# Reshaping a nanobody against a YCII-related protein

Our target is a YCII-related domain-containing protein from Bacillales.

Target sequence: MKTYVAFLSMLDEEKSAQFRGEHLAYLEQMNKDGHIFAYGRFQDGSGGMVIYQAETLDEAKGYATADPFIKKGARKLDIKEWAMTPGAVQ

Starting nanobody: DVQLVESGGGLVQPGGSLRLSCAASGFTVSSYSMGWFRQAPGKEREFIGAIMRSGITTYYEVSEKGRFTISRDNSKNTLYLQMNSLRPEDTAVYYCAATIILGGFRRESYWGQGTLVTVSS

Here is the predicted structure of the unmutated complex.
């Protein structure tokens, strides 16, 4: 199981507003299925980030490209494998 | 114990079709996200697609991969991969996998042993 960071950079503010509900519902379902480590928006409005857990880059890309924000062209996808070192977690 | 067993692989001519099965035991196929992967000799394991608990499917290359369809049959506790218009490049060992949440923050991938698909004239 590897960690992948998906950056969702703003492309279209109107589409982002239009599809935000579907985007959040998609992320909630993916999280319940065990595919998400964390997600959130950047407070400066430049976009957001979704951290996926997957076995391969292709798997993570499949999840990220199925996101309504990416499918509808509201955000630009950049995705990278992240050699995550966990912080001080108990 | 969680166990996944793939079947249905074999030799098929280009343009042919195969349906692979993944029989699950130790859990209900609708309780977890499940997926199909493949690995050709000398290559990295490749994601084909997944079916979520809700029944929604996600594929790596949806329009390009319209040849493959994932489904499940809850009454038989089995996941399927329908493969159509097969090409020699589809020759690989095909694996099913489940993402099992073990409690708290723990999750693991469980894999079948794989079934070989050979596409050759």

Every structure and outcome here is a computer prediction, with nothing measured at the bench.

## R53S

We begin in CDR2, numbering each chain sequentially. The binder's Arg53 rests against target Lys32 and Asp33, making a salt bridge and a backbone hydrogen bond with the aspartate.

With serine here, the candidate scores above the starting design and becomes the running best. Ser53 keeps the backbone bond and adds its own hydrogen bond to target Asp33. A short polar group may fit this spot more comfortably than a long, flexible one.

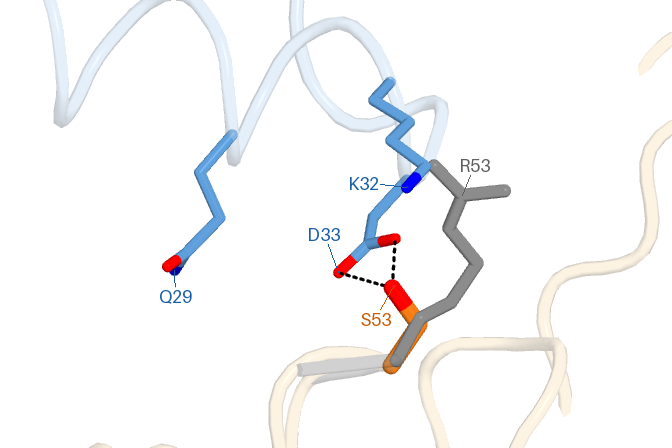
R53S beside target Gln29, Lys32 and Asp33, with the old side chain gray, the new one orange and the target's residues blue. In every panel, a dashed line is a polar contact in that particular model; some don't hold up in repeat predictions, and the text doesn't count them.

## M52L

Next door, the binder's Met52 lies across target Gln29, Met30, Asp33 and His35. What happens with a branched leucine?

It scores about level with the running best, so methionine stays. Leucine retains all those partners except His35, which suggests that either hydrophobic side chain can serve.

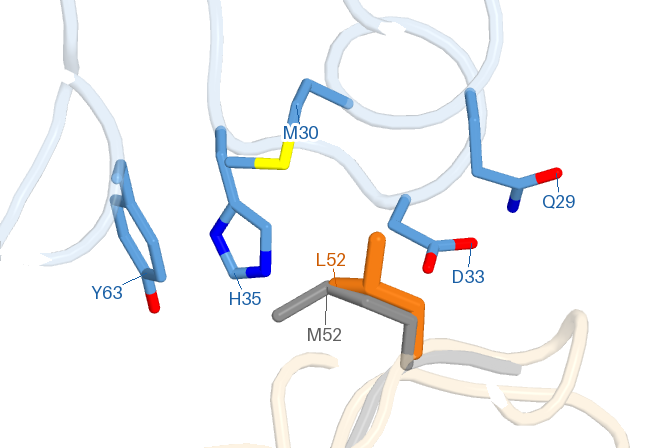
M52L among target Gln29, Met30, Asp33 and His35.

## F105Y

In CDR3, the binder's Phe105 has no lasting contact with the target, and this change gives its ring a hydroxyl.

The result is essentially a tie, and the change is dropped. Tyr105 finds no stable partner either.

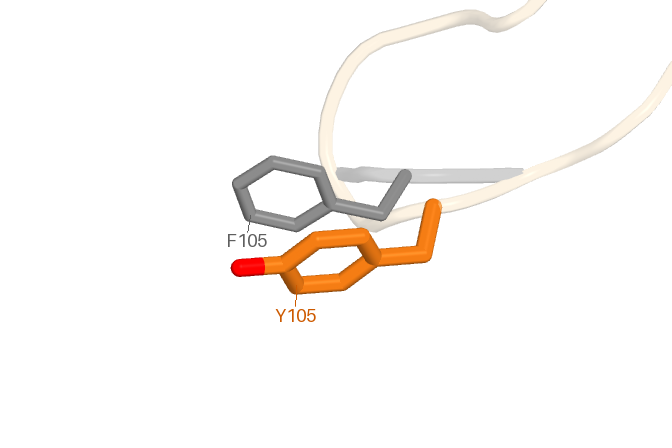
F105Y, with no target residue near enough to draw.

## S33R+S54Y+I56Y

Now three binder side chains grow. Ser33, in CDR1, touches target Asp33 and hydrogen-bonds to His35; Ser54 hydrogen-bonds to target Gln29, which Ile56 only grazes.

This candidate scores far below the running best. It cannot be placed reliably on the target, so crowding where the serines sat is only a guess.

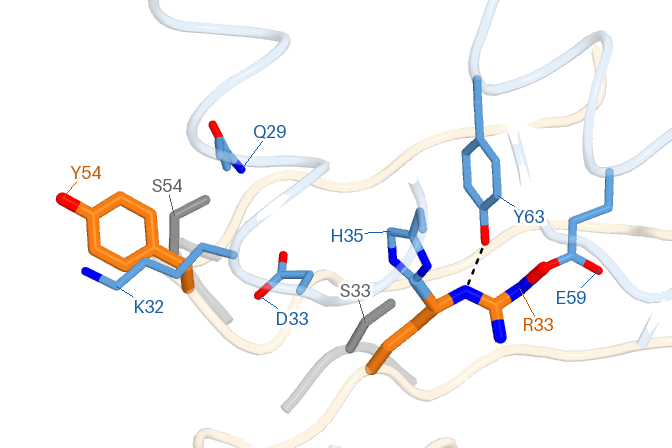
S33R+S54Y near target Gln29, Asp33 and His35.

## V29F+M52G+S109T

The binder's Val29 has no consistent partner, Met52 covers the patch around target Met30, and Ser109 hydrogen-bonds to target Glu55.

Changed together, they underperform badly in silico, with no trustworthy binding pose. Glycine removes a hydrophobic contact and may loosen CDR2, but we cannot separate its effect from the others.

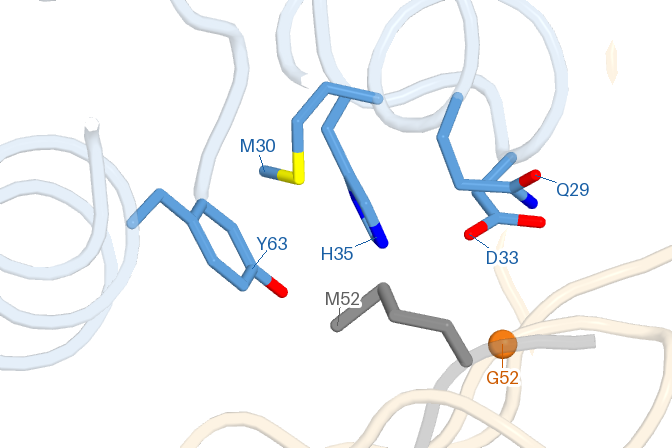
M52G beside target Gln29, Met30, Asp33 and His35.

## S53V+S54T+T58N

The two binder serines hydrogen-bond to target Asp33 and Gln29, respectively, while Thr58 leans on target Gly62 and Tyr63.

The trio scores far below the running best. Val53 and Thr54 still touch their partners but make no side-chain hydrogen bonds, and Asn58 trades packing for a hydrogen bond to target Tyr26. Plausibly, this adds nonpolar bulk at polar sites while removing it from a nonpolar one.

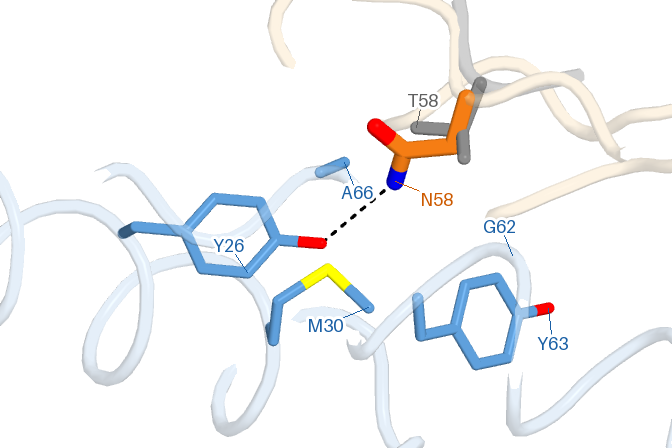
T58N near target Tyr26, Gly62 and Tyr63.

## M52N+T99Q+R107L+S109F

Alongside Met52 on the target's Met30 patch, three CDR3 residues change. Thr99 touches target His35, and Ser109 bonds to target Glu55. Arg107 lies against target Met1 and Gln53 and bonds to the Gly34 backbone.

In silico, the candidate underperforms by a wide margin. No dependable complex emerges, and with so many contacts disturbed, no single change can take the blame.

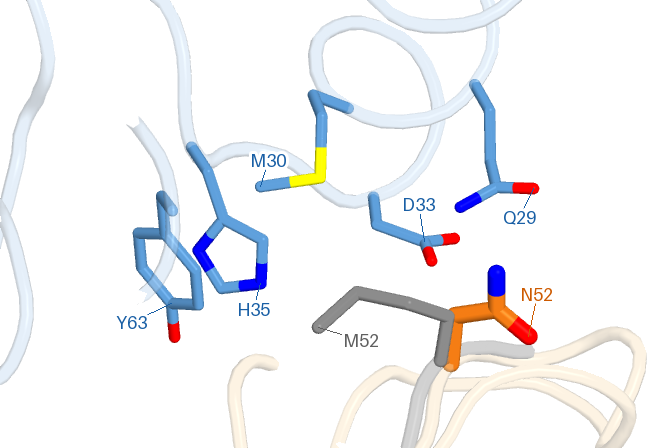
M52N, overlaid on the earlier design's pose, near target Gln29, Met30 and His35.

## A50F+M52R+S53Q

Here CDR2 gains bulk. Its Ala50 just brushes target Tyr63, Met52 sits on the patch around target Met30, and Ser53 bonds to target Asp33.

The candidate scores far below the running best, and its placement is uncertain. Crowding, or a charge on a partly hydrophobic patch, could be responsible.

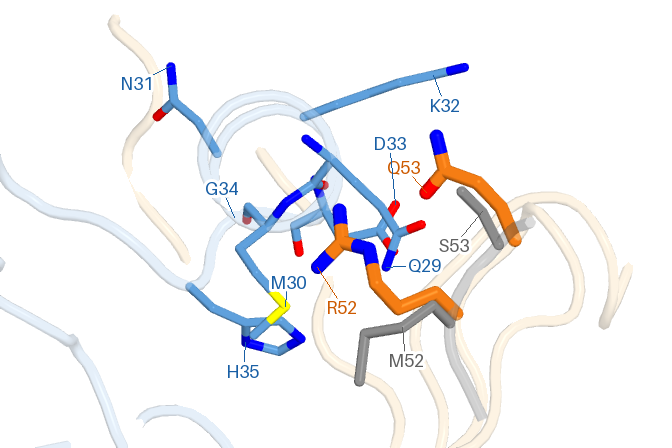
M52R+S53Q, overlaid on the earlier design's pose, near target Gln29, Met30 and Asp33.

## S33Q+A50F+M52L+T58S

The binder's Ser33 and Met52 both meet target Asp33 and His35. Thr58 contacts target Gly62 and Tyr63, and Ala50 skims that same tyrosine.

This set underperforms severely in silico and yields no convincing pose. Since M52L alone is tolerated, suspicion falls on the other changes or their combination.

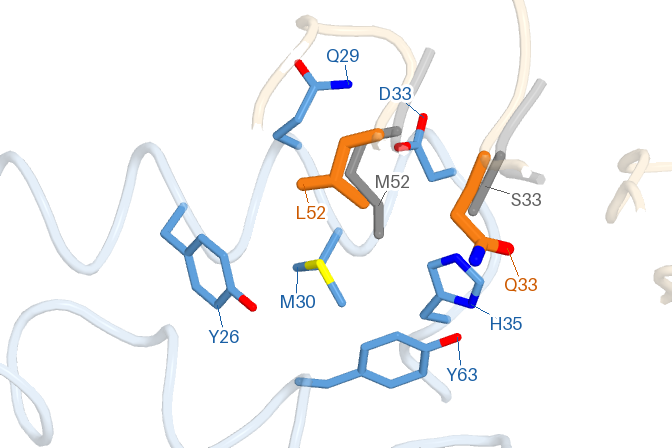
M52L+S33Q near target Met30, Asp33 and His35.

## I56T+Y59L+T99P+S109N

The binder's Ile56 and Tyr59 lightly touch target Gln29 and Gly62, respectively. Thr99 rests on target His35, and Ser109 bonds to target Glu55.

The candidate scores below the running best. Asn109 preserves the hydrogen bond and Leu59 reaches target Tyr63, but binder positions 52 and 99 both lose target His35, and Thr58 loses the tyrosine. Those losses may outweigh the gains.

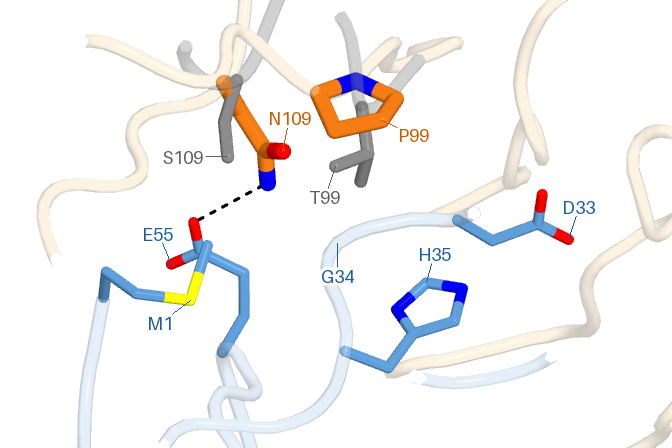
S109N+T99P near target Asp33, His35 and Glu55.

## S33A+I56T+F105G+R106G

Of these four binder residues, only Ser33 is firmly engaged, at target Asp33 and His35. Ile56 is marginal, and Phe105 and Arg106 have no regular partners.

Trimming them leaves a candidate that scores far below the running best, without a reliable pose. Alanine cannot make serine's hydrogen bond, and consecutive glycines may leave CDR3 too floppy.

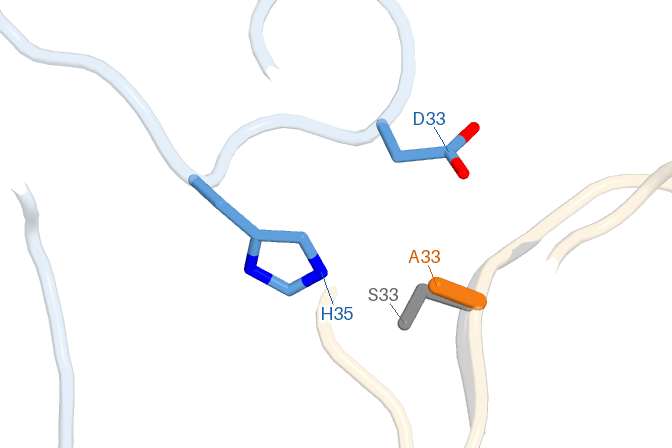
S33A, overlaid on the earlier design's pose, beside target Asp33 and His35.

## T58S

This change removes just a methyl group from the binder's Thr58, which contacts target Gly62 and Tyr63.

It scores about the same as the running best and is not kept. Serine lets go of the glycine but still touches the tyrosine, so the methyl appears dispensable.

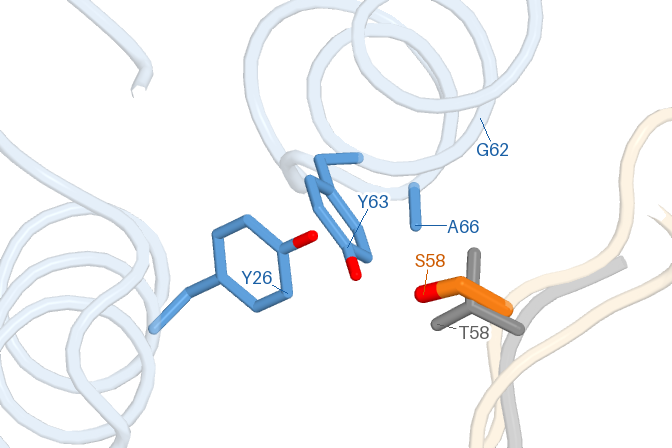
T58S near target Gly62, Tyr63 and Ala66.

## T58L

Take the same threonine, against target Gly62 and Tyr63, and make it larger and nonpolar.

Leucine outperforms it in silico, so the running best now carries R53S+T58L. Leu58 spans target Tyr63 and Ala66, while the binder's Phe47 picks up target Gly62. This face of the helix seems to reward greater hydrophobic coverage.

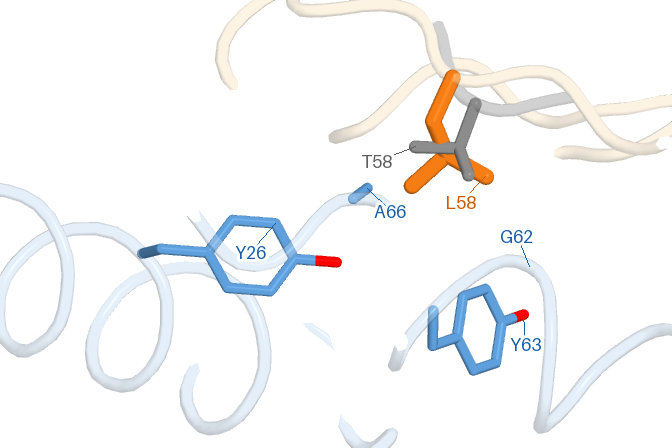
T58L near target Gly62, Tyr63 and Ala66.

## F105Y

The binder's Phe105 still lacks a stable partner, and tyrosine is now tried alongside Leu58.

The candidate scores roughly even with the running best, so phenylalanine remains. The new ring again makes no lasting contact.

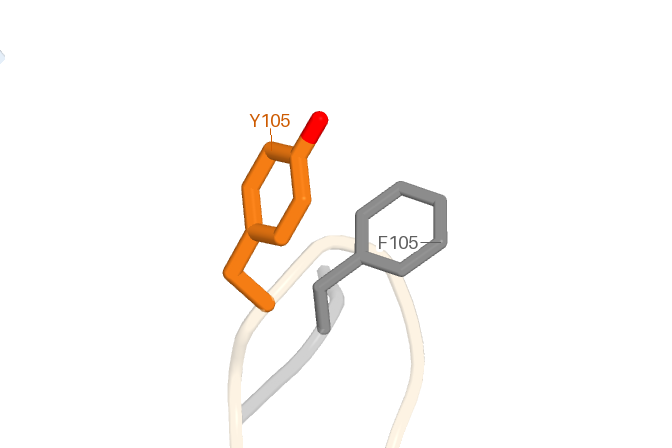
F105Y, with no target residue within drawing range.

## M52L+S53R+L58T

This candidate reverts Ser53, bonded to target Asp33, and Leu58, resting on target Tyr63 and Ala66. It also replaces Met52 on the target's Met30 patch.

It scores far below the running best. Arg53 regains its salt bridge, but Thr58 falls short of target Ala66, and Leu52 holds only target Met30. Undoing two helpful changes probably explains much of the drop.

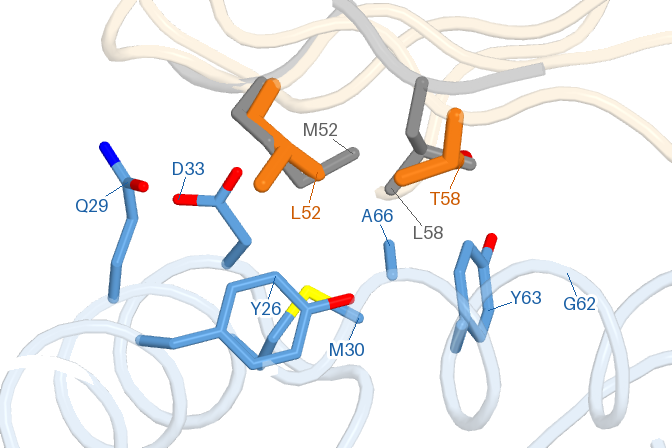
M52L+L58T near target Met30, Tyr63 and Ala66.

## M52L+R107K+S109R

Met52, on the target's Met30 patch, now changes with two CDR3 residues. Arg107 touches target Met1, Gly34 and Gln53, and Ser109 hydrogen-bonds to target Glu55.

The combination scores above the running best, and all three changes carry forward. Leu52 contacts target Gln29 and Met30, while Lys107 hydrogen-bonds to target Gln53 and the Gly34 backbone. Arg109 lies against target Met1 and forms a salt bridge with Glu59. That bridge is an appealing explanation, although this candidate does not isolate it.

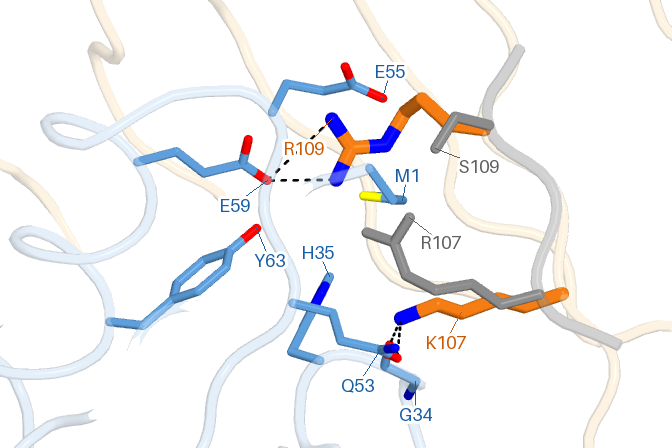
R107K+S109R near target Met1, Gly34, Gln53, Glu55 and Glu59.

## S53E+S54Q+L58V

The binder's Ser53 now hydrogen-bonds to target Gln29 and Asp33. Ser54 touches that glutamine, and Leu58 covers target Tyr63 and Ala66.

The replacements underperform in silico and are discarded. Glu53 gains a salt bridge to target Lys32 but loses serine's side-chain bonds, and it brings negative charge near target Asp33. That may be the cost, since Gln54 and Val58 keep the earlier partners.

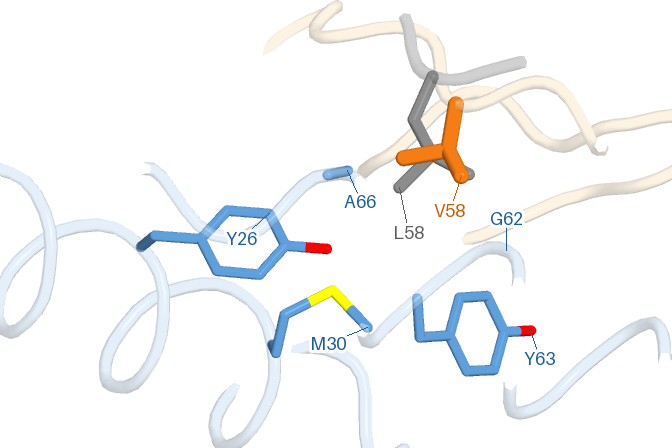
L58V near target Gly62, Tyr63 and Ala66.

## T57I+I101T+F105Y+K107I

The binder's Thr57 and Phe105 have no persistent contacts. Ile101 skims target Lys32, Asp33 and Gly34, and Lys107 bonds to target Gly34 and Gln53.

This candidate outperforms the running best in silico and replaces it. Ile57 remains unengaged, Thr101 settles against target Asp33, and Ile107 contacts target Met1, Gly34 and Gln53. Tyr105 now meets the target's Phe37 and makes a backbone hydrogen bond to its Gln53.

Remember that F105Y alone made no clear difference. Its neighbors may reposition the loop so the ring can engage, but the credit belongs to the group.

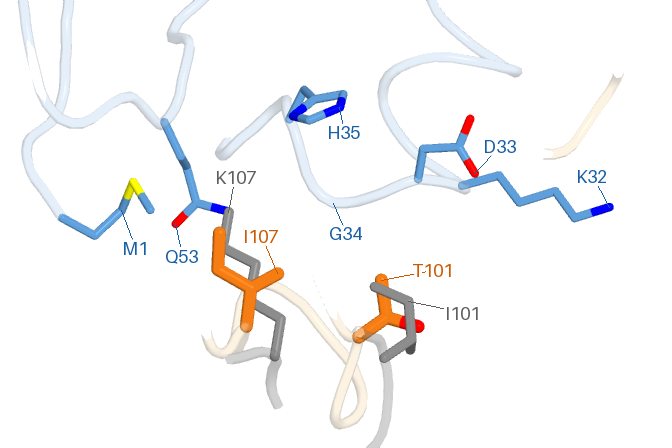
K107I+I101T near target Met1, Asp33, Gly34 and Gln53.

## R109Q

The binder's Arg109 touches target Met1 and pairs with Glu59. Glutamine is also long and polar, but uncharged.

It scores far below the running best, so arginine stays. Gln109 still touches target Met1, but the salt bridge disappears, as does a hydrogen bond from the binder's Trp111 to target Glu55. This single change points to positive charge here as important for predicted binding.

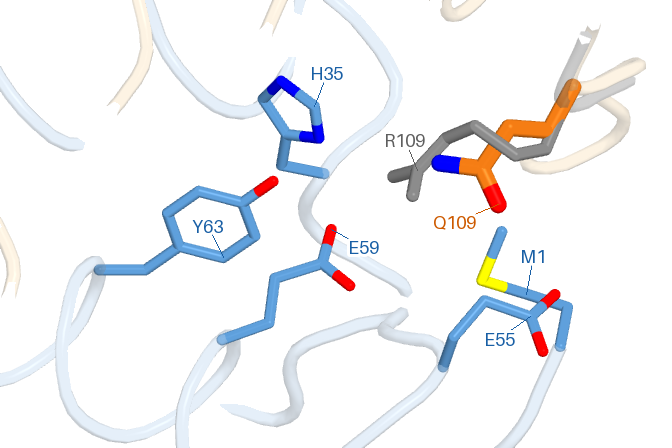
R109Q near target Met1, Glu55 and Glu59.

## What this target wants from a binder

The overall best carries M52L+R53S+T57I+T58L+I101T+F105Y+R107I+S109R and scores far above the starting nanobody.

Final sequence: DVQLVESGGGLVQPGGSLRLSCAASGFTVSSYSMGWFRQAPGKEREFIGAILSSGIILYYEVSEKGRFTISRDNSKNTLYLQMNSLRPEDTAVYYCAATITLGGYRIERYWGQGTLVTVSS

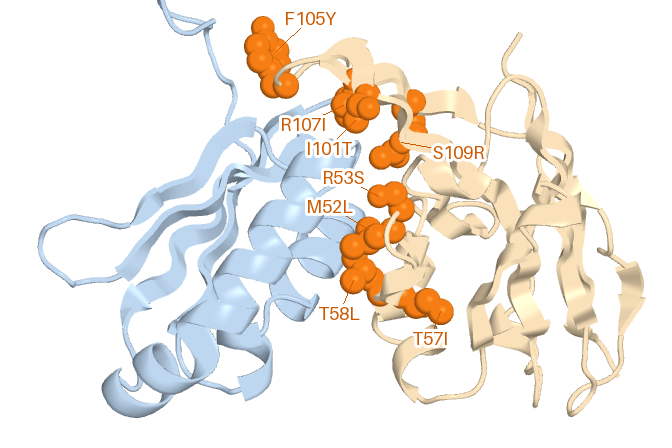
The final complex, with the target pale blue, the binder pale orange and the side chains that differ from the start as orange spheres.

The predictions most clearly favor three binder features: a small hydrogen-bonding serine at 53 for target Asp33, a hydrophobic leucine at 58 against target Tyr63, and a positive arginine at 109 facing target Glu59.

Position 52 accepts methionine or leucine over target Met30. In CDR3, Thr101, Tyr105 and Ile107 are favored as part of a group. The best design also retains Ser33 and Thr99 against target His35, and its framework helps: binder Phe37, Phe47 and Tyr60 line the target helix from Asp58 to Tyr63, while binder Arg45 and Trp111 engage target Glu55.

The predictions argue against replacing Arg109 with neutral glutamine. They also disfavor combinations that enlarge binder positions 33, 50 or 53, strip the hydrophobic side chain from 52, or put glycines or proline into CDR3, though the individual culprits in those combinations remain uncertain.